# Reshaping a minibinder against a DinB-like protein

A lone tryptophan stands out in the binding site on this DinB-like domain-containing protein from Micrococcaceae. It shares the site with helices that mix hydrophobic and polar side chains, and with two stretches of loop. The binder was a helical miniprotein of 63 residues.

Target sequence: MNDQPSPDTKDWTVVLSETCTECGIDVRALNTTQIAELVRAATGHFTRVLAAPGAGDRPAPAVWSTHEYCAHVAEMYRVMHERLGLMLDHDAPEFANWDQDEAAIRGAYAHIHSAEVARSLEESAEGFAAALEALTDEQIPRLGTRSNGAVFSTATLAQYAWHDAAHHLHHDLGVARTAES

Starting binder: MKKLTKEEIREYLQKMFSNGMPVSSVEDILEFIEDSPDLRESYKNLSKEDREELKEEIKKYFQ

Predicted structure:
């Protein structure tokens, strides 16, 4: 019997060209400074849901727990920070593959303690946000390529990363969006 | 550096709210403003009356 969530096969780069049909967020108008601000603003909201009773419990065998989503977001921030660094250090580098479902199993997200997840998230969020905030105008258009051929600038990498975090916070963890909807 | 009006600060905040910024209190918004290089100085330069009006307007977003 398969006790793991089904792999996510959707190509989420679609959010760089249209509003996300699932969470309703449109990242296209955000610049890297604004994304750094959003990443920092969201961190306390992630850690509050981590502190809630039942955060370590999957609601169903195929659905991640709050711990697992937060651990995923923490690793996603680290991966995107690493990719940003490669884009600054190399001319249009190709990124190593990152499979978020494999990473969740390898990282044992289901078993990490809440305090450890919170610390990891706080550290990775601040590291990524600071790196975005430090980008110069000359660095903004620098490119990188994902293994499937998708091309990112530092701006679209940041937009992609922010959508992932906000999508999970609001859609998967149930934190209400601020009311302009 | 450009000095934003009260209306421009509101528009900036509305953009952030529409783009997934979570907010549970006015204090969350004040922390966001203080940490923002785009907003910090302009907000400090608002009159006391304009700051209070802005706070009242943004409370609508988390009721």
């Amino acid at each position: 019997m398969n006790d793991q969530p089904s792999p996510d096969t959707k190509d989420w780069t679609v959010v760089l060209s249209e509003t996300c049909t699932e969470c309703g967020i449109d990242v296209r108008a955000l610049n890297t400074t604004q994304i750094a601000e959003l990443v920092r603003a969201a961190t306390g909201h992630f850690t509050r849901v981590l502190a809630a009773p039942g955060a370590g419990d999957r609601p169903a065998p195929a659905v991640w727990s709050t711990h697992e989503y937060c651990a995923h977001v923490a690793e996603m921030y680290r991966v995107m920070h690493e990719r940003l660094g490669l884009m600054l250090d190399h001319d249009a580098p190709e990124f190593a593959n990152w499979d978020q479902d494999e990473a969740a199993i390898r990282g044992a997200y289901a078993h990490i303690h809440s305090a450890e997840v919170a610390r990891s998230l706080e550290e990775s969020a601040e590291g990524f946000a600071a790196a975005l905030e430090a980008l110069t105008d000359e660095q903004i258009p620098r490119l990188g390529t994902r293994s499937n051929g998708a091309v990112f600038s530092t701006a679209t990498l940041a937009q992609y990363a922010w959508h992932d975090a906000a999508h999970h916070l609001h859609h998967d963890l149930g934190v209400a969006r601020t009311a302009e909807s | 550096m450009k000095k934003l009006t009260k209306e421009e600060i509101r528009e900036y905040l509305q953009k952030m709210f529409s783009n997934g910024m979570p907010v549970s209190s006015v204090e969350d918004i004040l922390e966001f403003i203080e940490d923002s290089p785009d907003l910090r100085e302009s907000y400090k330069n608002l009159s006391k009356e304009d700051r209070e009006e802005l706070k009242e307007e943004i409370k609508k977003y988390f009721q």

All structures and effects on binding were computed, not measured, and each verdict reflects how a structure prediction model rated the interface. Every mutant was built on and compared with the baseline, the best design up to that point.

## N19L/M21W/D38L

The N19L/M21W/D38L mutant scored far below the starting design. Binder N19, in helix 1, had rested against target L30, while the binder's loop residues M21 and D38 lay by target L38 and E37, respectively. The mutant could not be placed reliably, so no single change could be blamed.

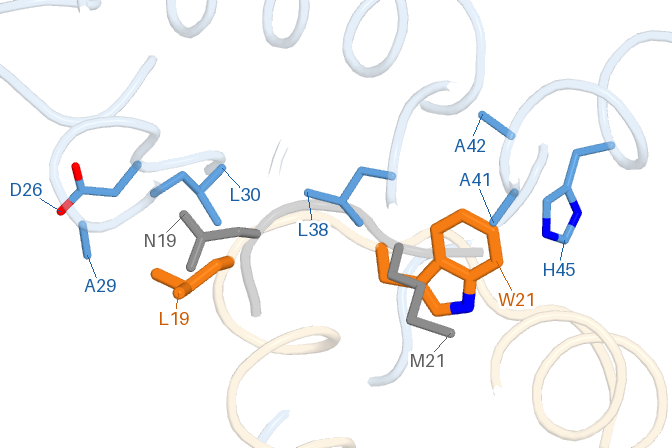
N19L and M21W near target L30, L38 and H45, with old side chains gray, new ones orange and target residues blue. In every panel, a dashed line is a polar contact in that particular model; the text follows the consensus of the predictions, so the two can differ.

## S24Y/Y61A

S24Y/Y61A was predicted to diminish binding. The new loop tyrosine leaned on target R48, but alanine in helix 4 gave up the packing of Y61 against target T178 and A179. Backbone hydrogen bonds from binder S18 and V23 to the same target loop also disappeared, and these losses may have outweighed the gain.

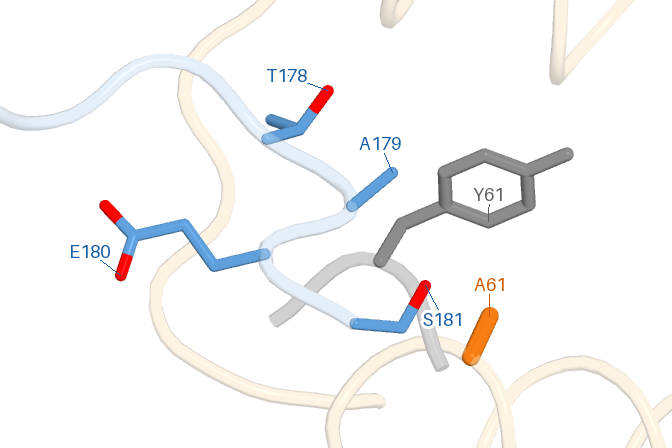
Y61A beside target T178, A179, E180 and S181.

## D35G

D35G was computed to be favorable and became the baseline. Neither residue at this helix 2 position made steady contact with the target, and binder V23 lost its backbone hydrogen bond to target T178, so the contacts do not explain the gain. Removing a negative charge might suit this acidic target.

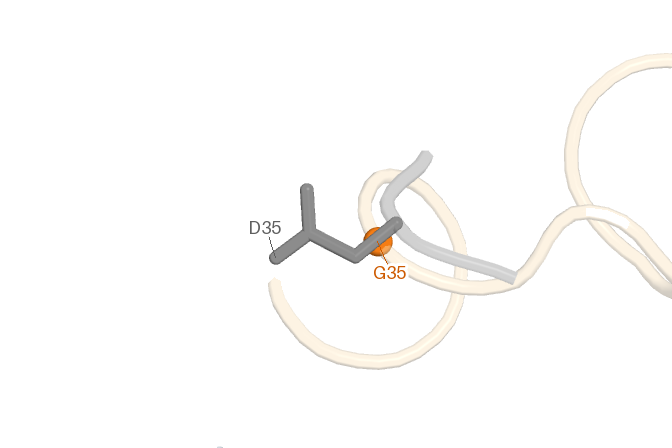
D35G, with no target residue close enough to be drawn.

## F17V/Y61N/F62R

F17V/Y61N/F62R scored above the baseline, and all three changes were kept. Valine in helix 1 only grazed target T178, where phenylalanine had packed. In helix 4, N61 lost a backbone hydrogen bond with target A179, while R62 settled against target E180, a plausible partner for a positive side chain.

Elsewhere, binder V23 gained backbone-to-backbone hydrogen bonds with target R177 and A179, and binder F32 reached target L38. The changes together may have let the target loop fit more closely.

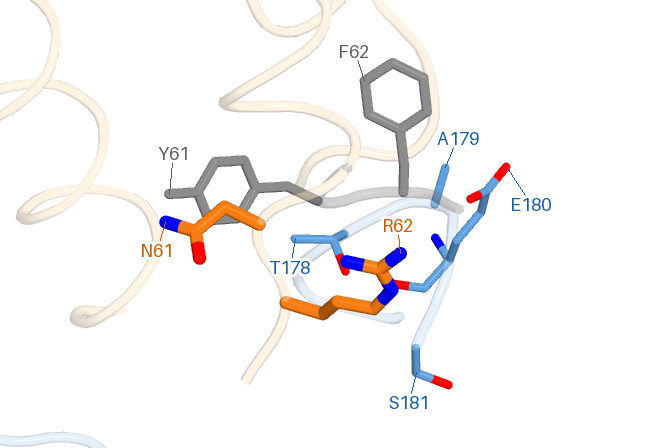
Y61N and F62R alongside target T178, A179 and E180.

## S18K/N61Y

With S18K/N61Y, the design was predicted to bind more tightly, and it became the baseline. In helix 1, K18 brushed target I25 and R177 without the backbone hydrogen bond that serine had made to R177. The restored Y61, like asparagine, only skimmed target T178, and binder V23 lost its bond to target R177. These contacts offer no clear reason for the improvement.

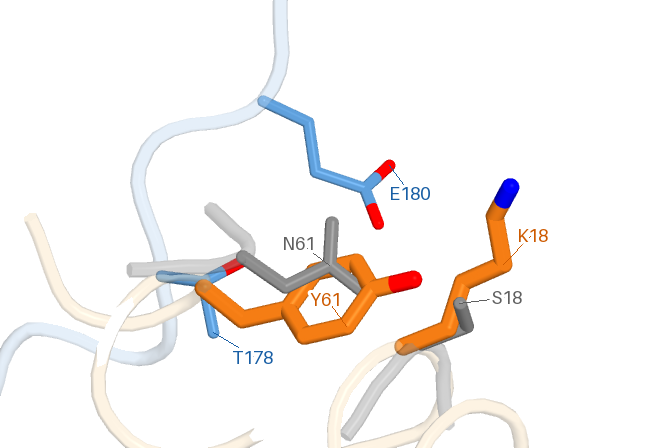
S18K and N61Y with target T178 and E180.

## N19M

N19M was computed to be strongly unfavorable. The binder's asparagine had nestled against target I25 and L30, hydrogen bonding to the target's D26 backbone through its side chain and to target W162 through its own backbone. Methionine yielded no dependable model of the complex, perhaps because it is longer and cannot replace the amide's hydrogen bond.

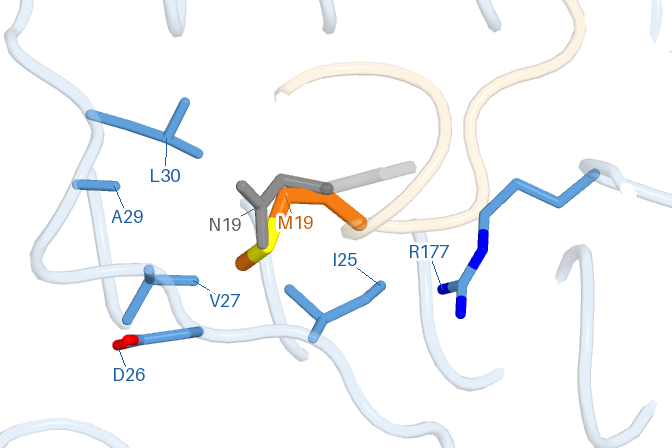
N19M laid onto the baseline's pose, among target I25, D26 and L30.

## N19A/D38G

N19A/D38G scored below the baseline. Alanine preserved the contacts with target L30 and W162 but lost those with I25 and D26. Glycine removed a negative charge near target E37, and binder V23 gained a backbone bond with target A176. Losing the asparagine's contacts is a plausible cause, although the glycine may have contributed.

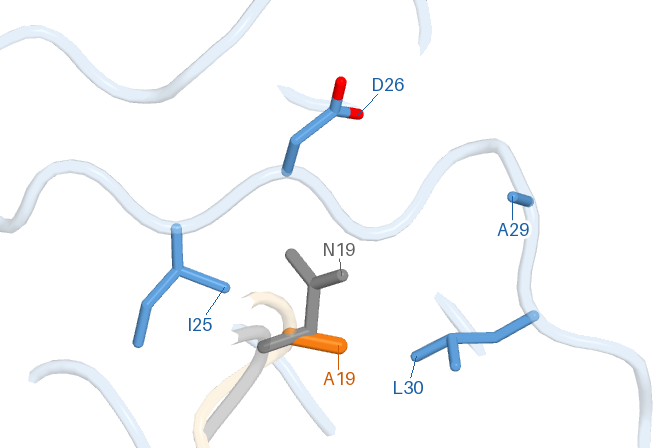
N19A next to target I25, D26, A29 and L30.

## M16F/D28Y/S36Y

The M16F/D28Y/S36Y mutant was predicted to bind much more weakly. Binder M16, in helix 1, had fitted among target L30, Q34 and L38. Binder D28, in helix 2, had hydrogen bonded to target H45, and loop residue S36 to target E37. Three aromatic rings may have crowded these places, but the mutant's placement was too uncertain to tell.

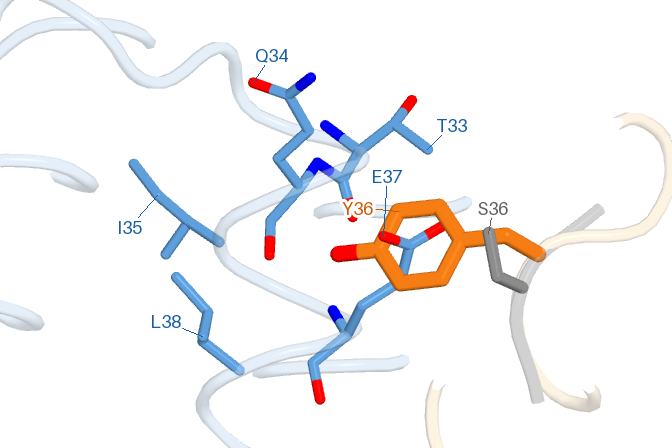
S36Y superimposed on the baseline's pose, near target T33, Q34 and E37.

## V23S

V23S was computed to be unfavorable. Both residues at this binder loop position made only glancing contact around target A176 and R177, yet neighboring binder P22 lost its packing against target L169. The branched valine may help shape the loop that presents the proline.

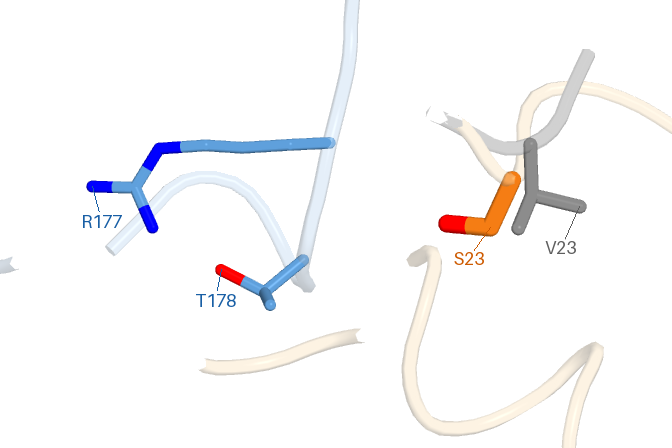
V23S beside target R177 and T178.

## V23K

V23K scored far below the baseline, and no convincing bound arrangement emerged. Since both a small polar residue and a long charged one fared worse, valine probably mattered more than its light contacts suggested.

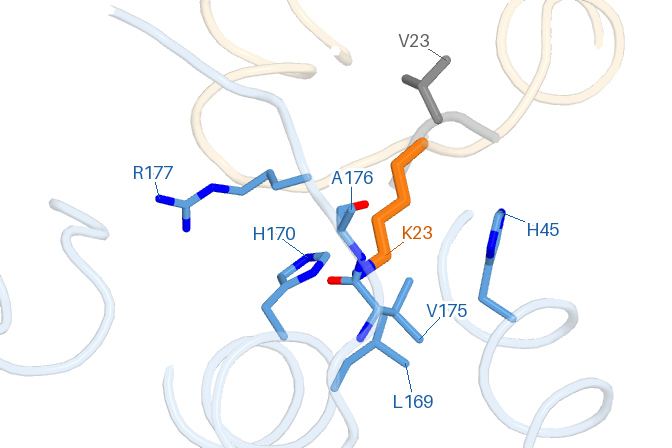
V23K placed on the baseline's pose, with target H45, L169, H170 and R177.

## Y12L

Y12L was predicted to diminish binding sharply. The helix 1 tyrosine had lain against target Q34 and hydrogen bonded to target E37, whereas leucine, shorter and without a hydroxyl, scarcely reached Q34. Binder S36 also stopped packing against E37, suggesting that this edge of the interface had loosened.

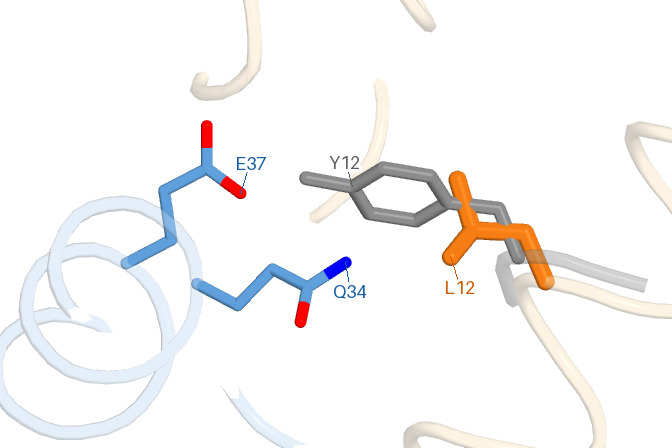
Y12L facing target Q34 and E37.

## M16R/Y61F

For M16R/Y61F, the computed effect was highly unfavorable, and the binding mode was left unresolved. Arginine brought a charge to where binder M16 had met target L30 and L38, while binder Y61 had only grazed target T178. That makes M16R the likelier cause, though it was not tested alone.

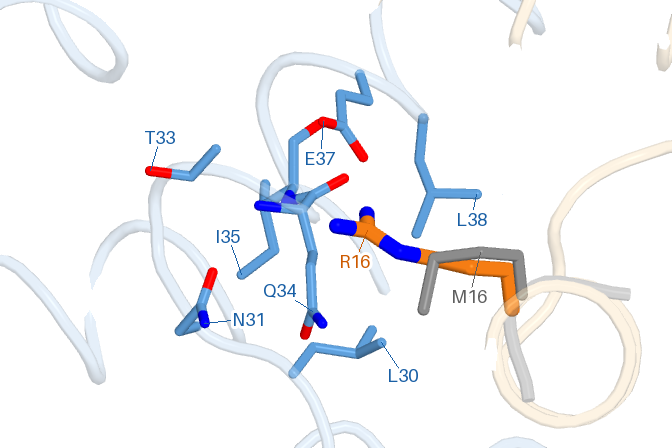
M16R overlaid on the baseline's pose, among target L30, Q34 and L38.

## S36N

S36N scored about level with the baseline and was not adopted. In this binder loop, asparagine reproduced serine's hydrogen bond and packing with target E37, so either small polar residue seemed acceptable. Binder V23 regained a backbone bond with target R177, while binder M16 and F32 lost contact with target L30 and L38, respectively.

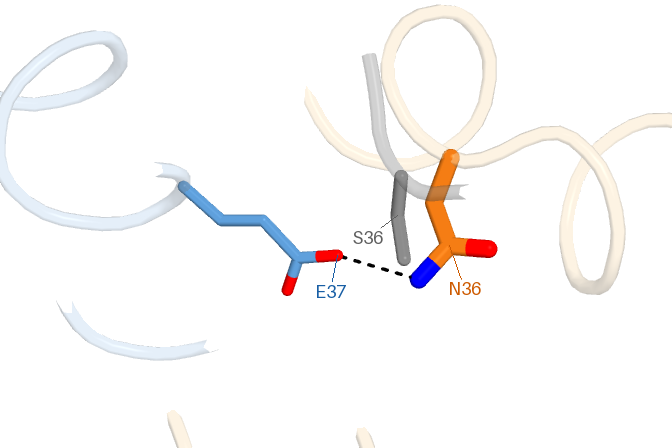
S36N next to target E37.

## S24P/S36N/D38G

S24P/S36N/D38G was predicted to bind far more weakly, with no trustworthy complex to inspect. All three changes lay in binder loops, where S24 had lightly touched target H45 and R48, and the others had been near target E37. Because S36N alone was neutral, rigid proline, flexible glycine or the combination may have distorted the loops.

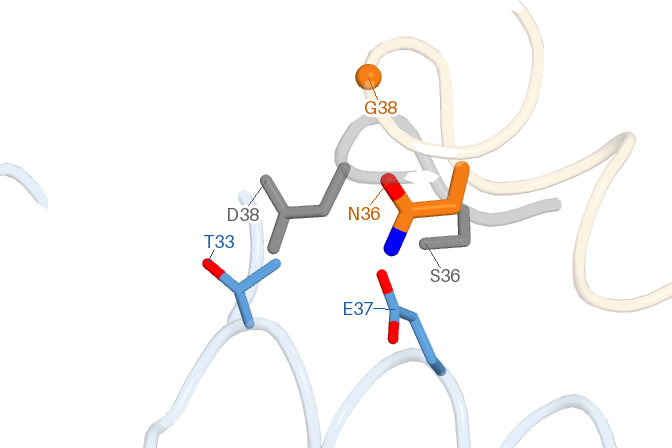
S36N and D38G mapped onto the baseline's pose, near target T33 and E37.

## K15M/V17Q/K18Y

The helix 1 mutant K15M/V17Q/K18Y scored far below the baseline. M15 lost lysine's hydrogen bonds to target A29 and Q34, Q17 retained little of valine's packing on target T178, and binder N19 lost its bond to target D26. A backbone bond from Y18 to target R177 and a salt bridge between binder D28 and target R48 apparently could not compensate.

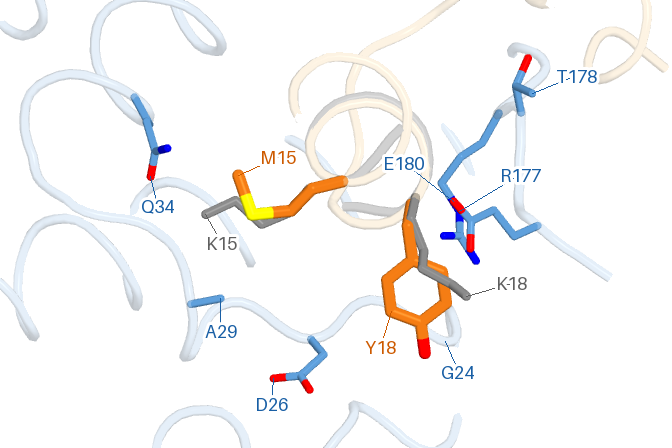
K18Y and K15M with target D26, A29, Q34 and R177.

## K15M

K15M alone was computed to be strongly unfavorable. The binder's lysine had packed against target A29 and hydrogen bonded to both the A29 backbone and target Q34. Methionine, which lacks the donor amino group, hardly touched either. This change could therefore have sufficed to cause the preceding mutant's drop.

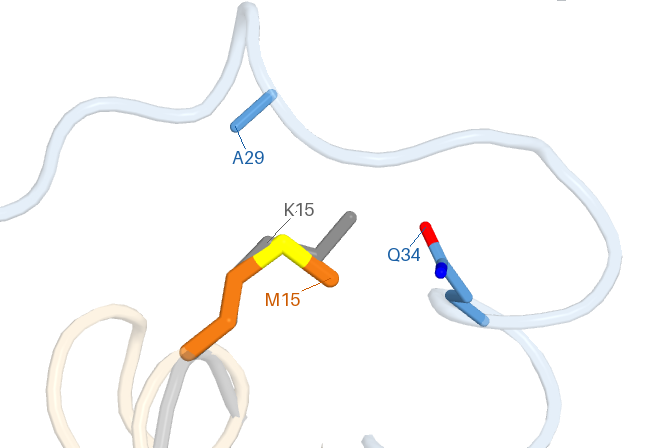
K15M opposite target A29 and Q34.

## The resulting design

The best design carried F17V/S18K/D35G/F62R, with Y61 restored, and was predicted to bind far more tightly than the start, through a confidently modelled interface.

Final binder: MKKLTKEEIREYLQKMVKNGMPVSSVEDILEFIEGSPDLRESYKNLSKEDREELKEEIKKYRQ

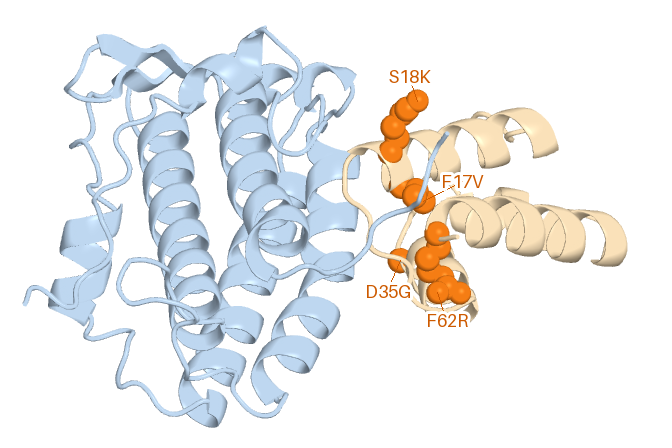
The final complex, with the target pale blue, the binder pale orange and side chains that differ from the start as orange spheres.

## What this target wants from a binder

The predictions favored hydrogen-bonding side chains along binder helix 1: tyrosine at 12 for target E37, lysine at 15 for target A29 and Q34, and asparagine at 19 for the target's D26 backbone. Binder M16, M21 and F32 supplied hydrophobic packing around target L38. Binder P22 met target A42, H45 and L169, with valine preferred beside it at 23, while serine or asparagine at 36 suited target E37.

The predicted gains came outside these anchors, from glycine at binder position 35 and from combinations that included valine at 17, lysine at 18 and arginine at 62. The predictions argued against nonpolar replacements at 12, 15 or 19, and against serine or lysine at 23. Less certainly, since these changes came with others, they also disfavored an aromatic or charged residue at 16.